Mutating a minibinder against a SAM-dependent methyltransferase

The target was a SAM-dependent methyltransferase from an Erysipelotrichaceae bacterium, possibly a single domain of it.

Target sequence: MLDIRLQTIYDMLKKGMIVADIGSDHAFLPIELVKTGKSEKVYACEIADGPLLRAKNNIEKYGFSDKVIAIKSDGLNNVPIDTEAIVIAGVGFYTAKKIFEDNLSRLDKFKQIIIQVNSDIDLLRKWISDNNFTIENEIIVKKRHYYTIIEISTKYNEGYNSKELLFGPILMKTKTDVYIEYLNKELIKYKKILPKVDDNKKEEINKIIKFINEILK

Starting binder: MPELSALEEIRSLLFTAEVLDLLDADDISSSDGRQAIYDLKHGAAANEAYVTAQRAAGNDSDEVRDAARLLAELRDVIARLEEKAREVRRQ

All structures and outcomes here were predicted by a model, and none was measured experimentally.

Variant 1. With E9L and L22F, both in the binder's first helix, predicted affinity declined. In the parent (the best design so far), E9 lay against target F93 and Y94, while L22 nestled against target I193, K196 and V197 and hydrogen-bonded to K196 through its backbone. The variant could not be placed reliably. Phenylalanine may have been too bulky for the leucine's site, but either mutation could have been responsible.

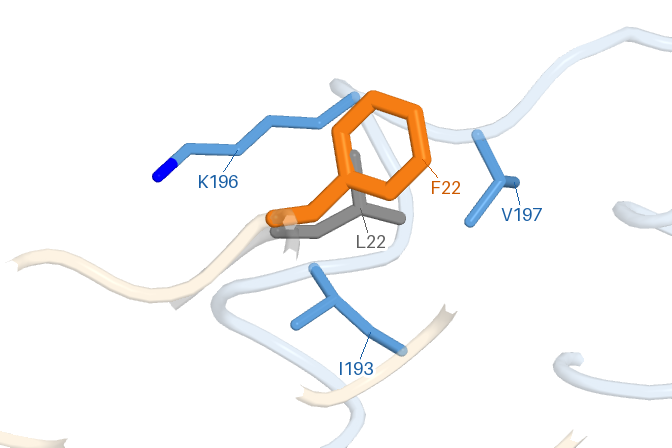
L22F near target I193, K196 and V197, laid onto the parent's pose, with the old side chain gray, the new one orange and target residues blue. Each close-up shows one of several predicted models, with close polar atoms joined by dashes; only those that persist from model to model count as bonds in the text.

Variant 2. E3K in the N-terminal loop and L22E in helix 1 made for a worse predicted binder, so the parent stayed. E3 had no consistent target contact, and the variant's binding mode was uncertain. Putting a carboxylate against target I193 and V197, where leucine had covered greasy surface, seemed the likelier problem, although neither mutation was tried alone.

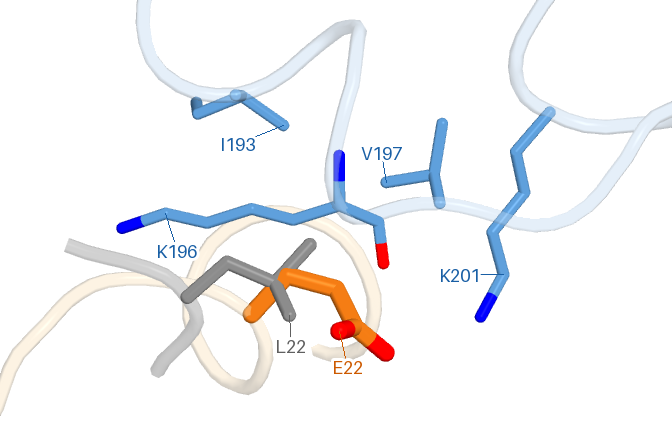
L22E with target I193, K196, V197 and K201.

Variant 3. Following E18P, the modelled complex showed impaired binding, and the mutation was dropped. E18, in helix 1, had formed a salt bridge with target K201. Proline has no charge to offer that lysine and no backbone NH to sustain a helix, and either loss could explain why no dependable pose emerged.

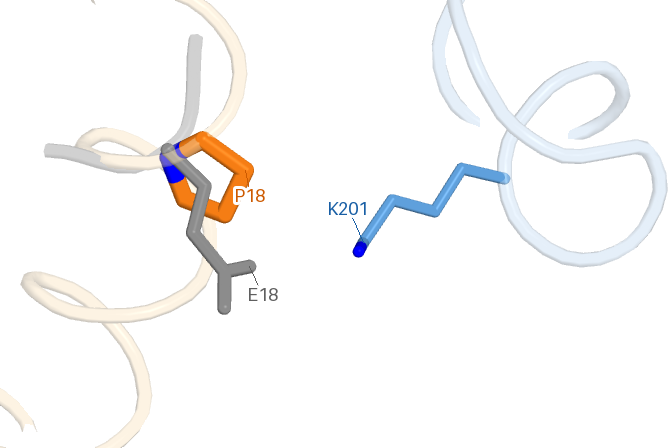
E18P near target K201, laid onto the parent's pose.

Variant 4. For E9I, the predicted change in binding was an increase, and this became the parent. The helix 1 glutamate had rested on target F93 and Y94, whereas the isoleucine packed against Y94. The gain probably came from a better chemical match, since a hydrocarbon can cover an aromatic ring without the cost of stripping water from a charge. This also cast some suspicion on L22F in variant 1, though leucine and isoleucine need not fit alike.

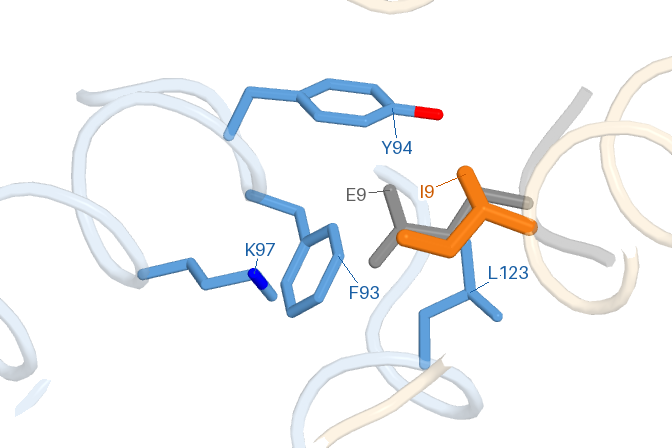
E9I with target F93, Y94, K97 and L123.

Variant 5. Q35F and N47L, both in helix 3, left the binder stronger in the prediction, and both were carried forward. Q35 had no persistent contact in this parent, but F35 packed against target H145. L47 replaced the asparagine's hydrogen bond to target Y94 with nonpolar packing. Elsewhere, binder M1 reached target D130 and N131 and I9 reached L123, while F15 lost target I208 and A46 lost Y94. Both new side chains suited the rings they faced, so the credit could not be divided.

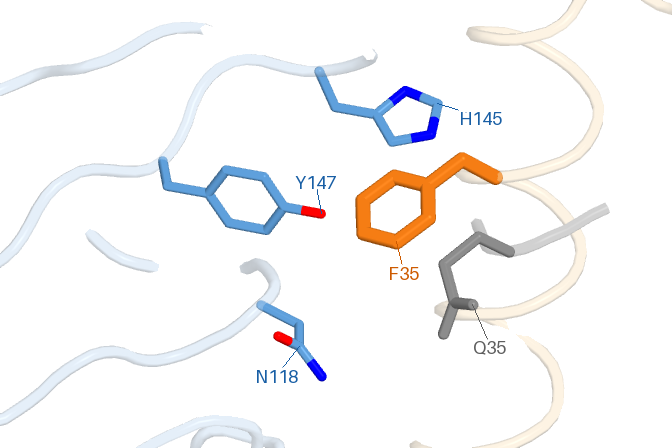
Q35F with target N118, H145 and Y147.

Variant 6. In silico, S12M lowered affinity, and it was not kept. Serine and methionine at this helix 1 position both leaned on target L123, so the longer side chain found no new partner. Binder A46 regained target Y94, but binder D24 lost a salt bridge to target K196. A small shift of the whole binder might have been involved; the local contacts did not explain the drop.

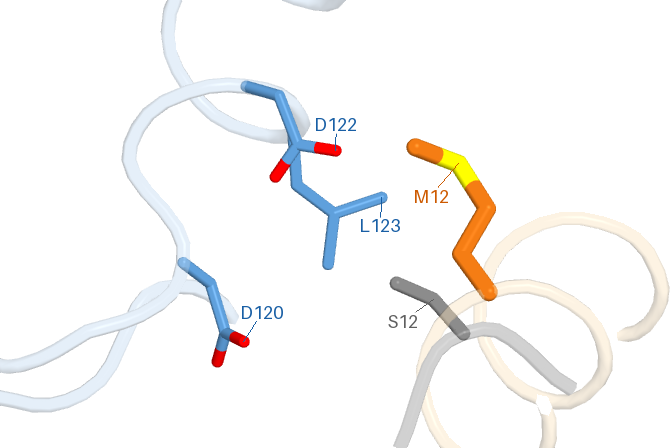
S12M with target D120, D122 and L123.

Variant 7. For the E3S variant, predicted affinity improved, making it the new parent. In the parent, the N-terminal loop had held E3 close to target E101, pairing like charges. S3 sat against target D130 and hydrogen-bonded to it, and its backbone bonded to target K97. Relieving the repulsion and offering a small hydrogen-bond donor to this acidic patch probably both helped.

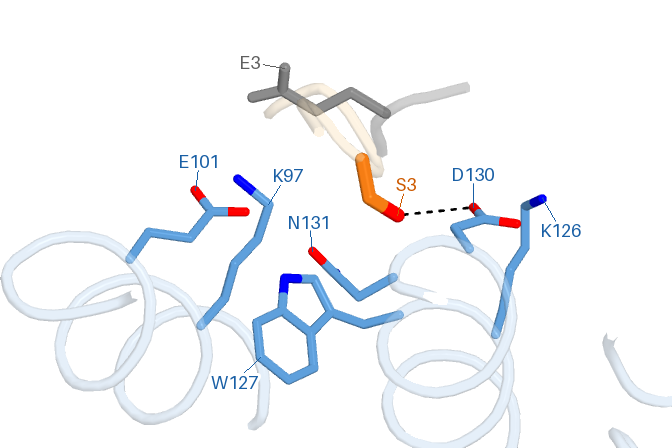
E3S with target K97, E101, K126, W127, D130 and N131.

Variant 8. A46V made for an essentially unchanged binder in the model, so the parent was retained. The helix 3 alanine had only grazed target Y94 and T95, while valine reached far enough to pack on Y94. However, binder S3 lost its backbone bond to target K97, and binder D39 lost contact with target S119. Those losses may have offset the extra packing.

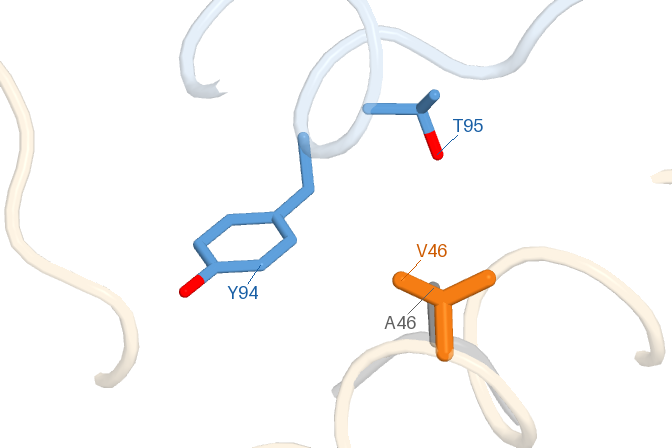
A46V with target Y94 and T95.

Variant 9. After F15Y and E18D in helix 1, predicted binding was severely impaired, and the pair was discarded. F15 had packed against target E204 and I205; Y15 stayed on E204 and hydrogen-bonded to it, but left I205. D18, a methylene shorter than glutamate, lost the salt bridge and hardly reached target K201. Farther away, binder P2 picked up target D130, but S3 lost its bonds to K97 and D130, and L4 lost target W127. The new hydrogen bond evidently did not make up for all this, though the blame could not be assigned to one mutation.

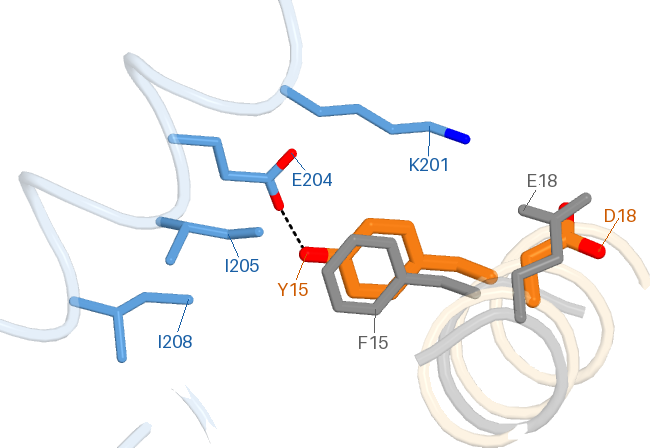
F15Y and E18D with target K201, E204, I205 and I208.

Variant 10. For I10L, no real change in binding was predicted, and the parent stood. Neither residue at this helix 1 position kept up contact with the target, so exchanging hydrophobic isomers presumably gave the interface little to respond to.

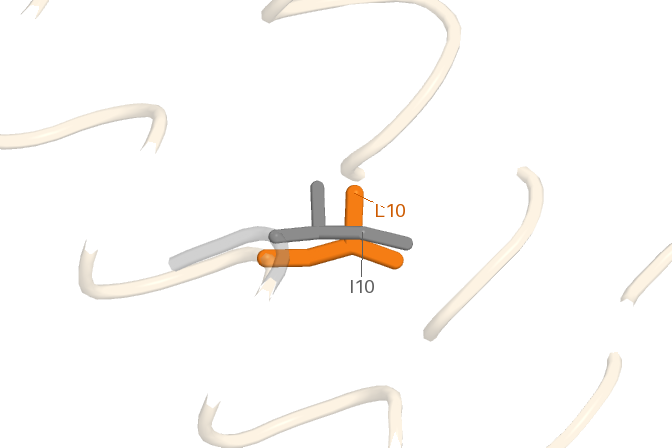
I10L, with no target residue close enough to be drawn.

Variant 11. L4K and V19S left the binder far weaker by prediction, and neither was kept. L4, in the N-terminal loop, had been tucked against target F93, L123, K126 and W127, with a backbone hydrogen bond to K97. V19, in helix 1, had covered target I193. The model found no convincing placement for the variant. Lysine brought charge to a largely hydrophobic site already bordered by lysines, and serine removed nonpolar surface, so either could have done the damage.

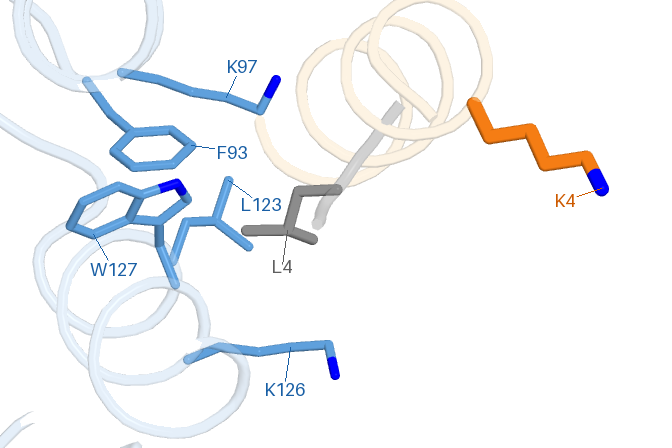
L4K near target F93, K97, L123, K126 and W127, laid onto the parent's pose.

Variant 12. Computationally, D39N with A46V, both in helix 3, raised affinity, and the pair went into the new parent. N39 kept the aspartate's packing against target N118 and S119 and added a hydrogen bond to the N118 backbone. V46 again turned a glancing contact with target Y94 into proper packing. Since A46V alone had been neutral on the same parent, D39N probably drove the gain, perhaps with help from valine. An amide can donate a hydrogen bond to a backbone carbonyl, which a charged aspartate cannot.

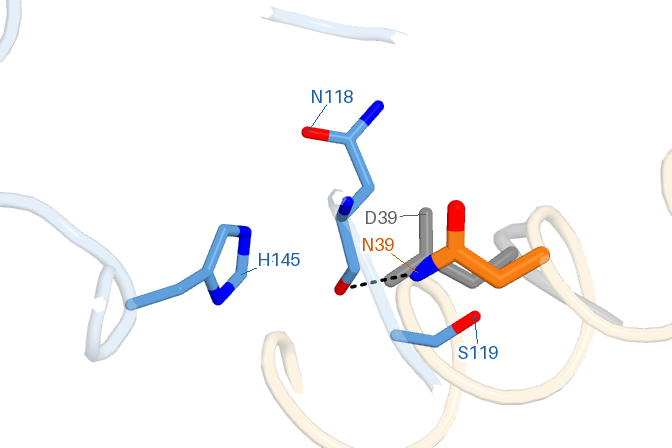
D39N with target N118, S119 and H145.

Variant 13. With P2A, predicted affinity held steady, and the parent was unchanged. Neither proline nor alanine at this N-terminal loop position had a lasting target contact, and the proline's rigidity was apparently dispensable.

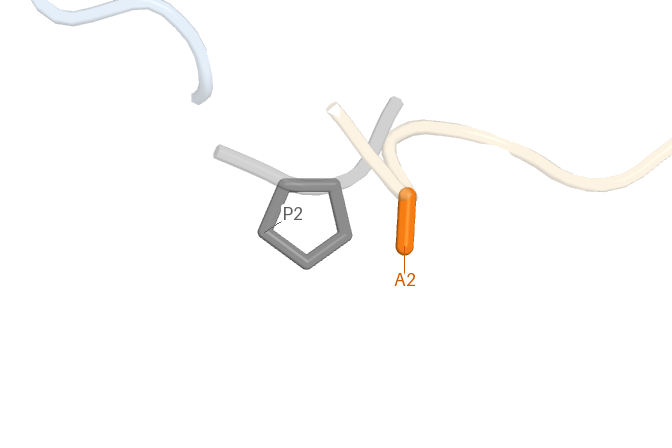
P2A, with no target residue close enough to be drawn.

Variant 14. S31L made for a binder predicted to be about as good, and it was not adopted. Like serine, leucine at this helix 3 position only brushed target R144 and H145, while binder I9 lost contact with target L123. Extra hydrophobic bulk seemed to buy nothing beside this polar loop.

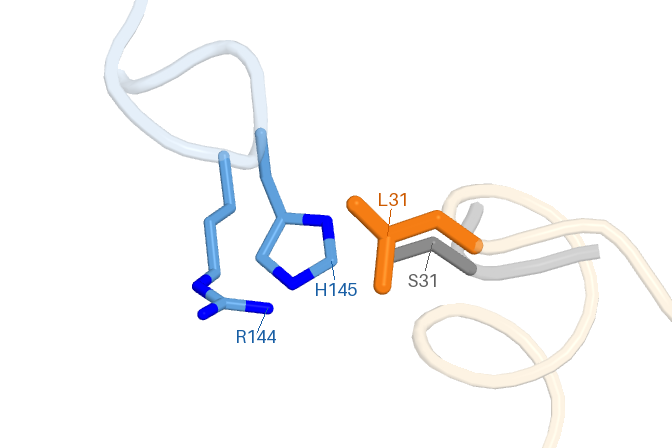
S31L with target R144 and H145.

Variant 15. Following S12Y in helix 1, modelled binding was about the same, so serine stayed. Tyrosine kept the contact with target L123, extended to target D120 and D122, and hydrogen-bonded to D122. Meanwhile, binder F15 lost target I205. Taken with S12M, this suggested that larger residues here could disturb contacts elsewhere, with tyrosine's added interactions perhaps just covering the cost.

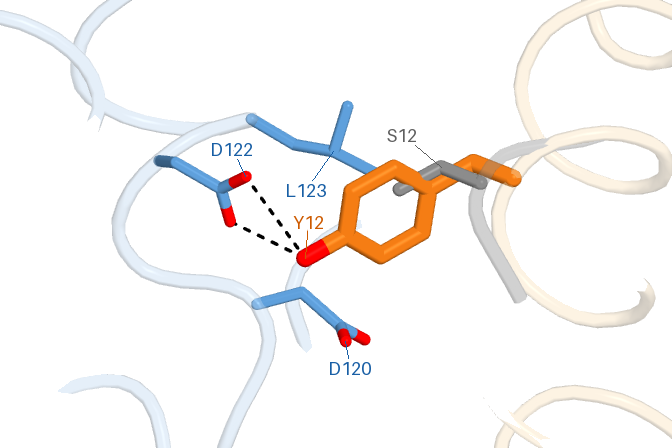
S12Y with target D120, D122 and L123.

Variant 16. For L4I with L13R, the predicted change was a large decrease, and both were dropped. L4 had filled its loop-facing site on target F93, L123, K126 and W127, whereas L13, in helix 1, had scarcely touched target D120. No trustworthy pose was obtained. Isoleucine's branching next to the backbone might have spoiled the fit, or arginine might have disturbed the binder's own helix packing. Both variants that altered L4 fared very poorly, but each carried another mutation.

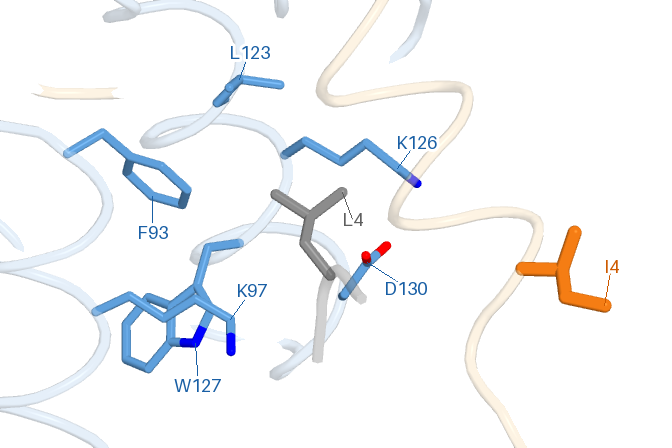
L4I near target F93, K97, L123, K126, W127 and D130, laid onto the parent's pose.

Variant 17. D32A and the reversion V46A, both in helix 3, left an equally good binder in the prediction, and the parent was kept. A32 gave up the aspartate's hydrogen bond to target H145 and was barely in contact with it. A46 still packed on target Y94, and binder I9 lost target L123. Unless the effects cancelled, neither that hydrogen bond nor valine's extra bulk mattered much, consistent with D39N having driven variant 12.

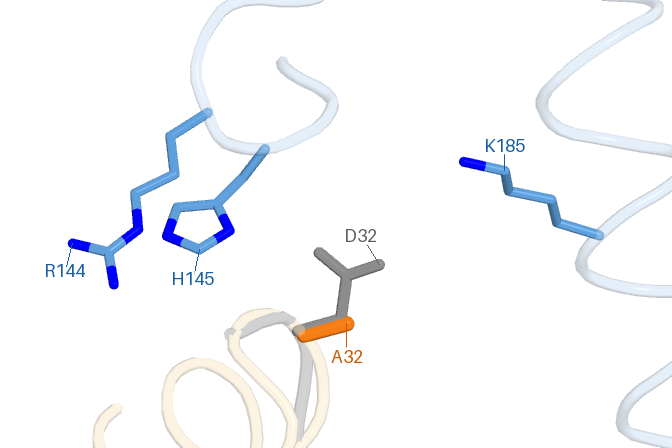
D32A with target R144, H145 and K185.

Variant 18. In silico, L47R reduced affinity, so leucine was retained. Leucine had packed against target Y94 from helix 3, but arginine only skimmed it. Binder I9 also lost target L123, F35 lost Y147, and N39 lost its bond to the N118 backbone. Arginine can stack on aromatic rings, but here a compact nonpolar residue appeared to seat the helix better.

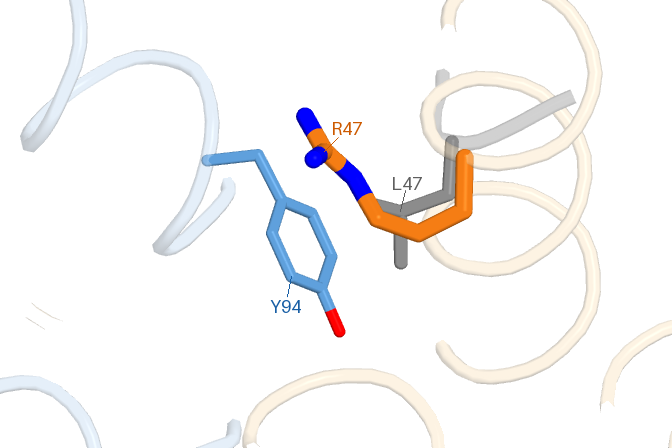
L47R with target Y94.

The best design overall was variant 12, carrying E3S, E9I, Q35F, D39N, A46V and N47L. It was predicted to bind far better than the starting design, with a confidently modelled interface.

Final binder: MPSLSALEIIRSLLFTAEVLDLLDADDISSSDGRFAIYNLKHGAAVLEAYVTAQRAAGNDSDEVRDAARLLAELRDVIARLEEKAREVRRQ

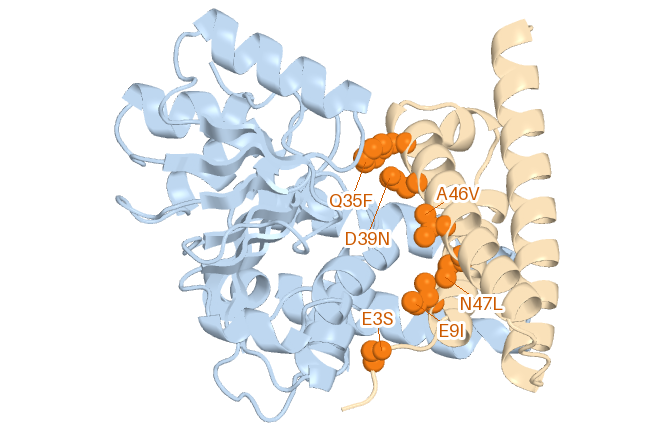
The whole final complex, with the target pale blue, the binder pale orange and side chains that differ from the start as orange spheres.

The predictions favored nonpolar coverage of the target surface around F93, Y94, L123 and W127. Binder L4 and I9 covered that patch, with V46, L47 and Y50 gathered on Y94, although alanine seemed adequate at 46. On the target's C-terminal helices, binder F15 met I205 and I208, and V19, L22 and L23 converged on I193. The evidence for keeping L4, F15, V19 and L22 came from paired mutations, so their individual importance remained uncertain.

Around the target's loops, the models favored an aromatic residue at binder 35, facing N118, H145 and Y147, and a neutral amide at 39 to bond to the N118 backbone. Glutamate at binder 18 had the reach to pair with target K201, and binder D27 paired with K192. Serine suited binder 3, probably in part by removing repulsion from target E101, since its hydrogen bonds did not persist in the final design.

The predictions argued against acids at binder 3 and 9, methionine at 12, proline at 18 and arginine at 47, and more tentatively against charged or polar replacements at 4, 19 and 22. The changes tried at 2, 10, 31 and 32 made little difference, and added contacts, as with S12Y, did not guarantee better predicted binding.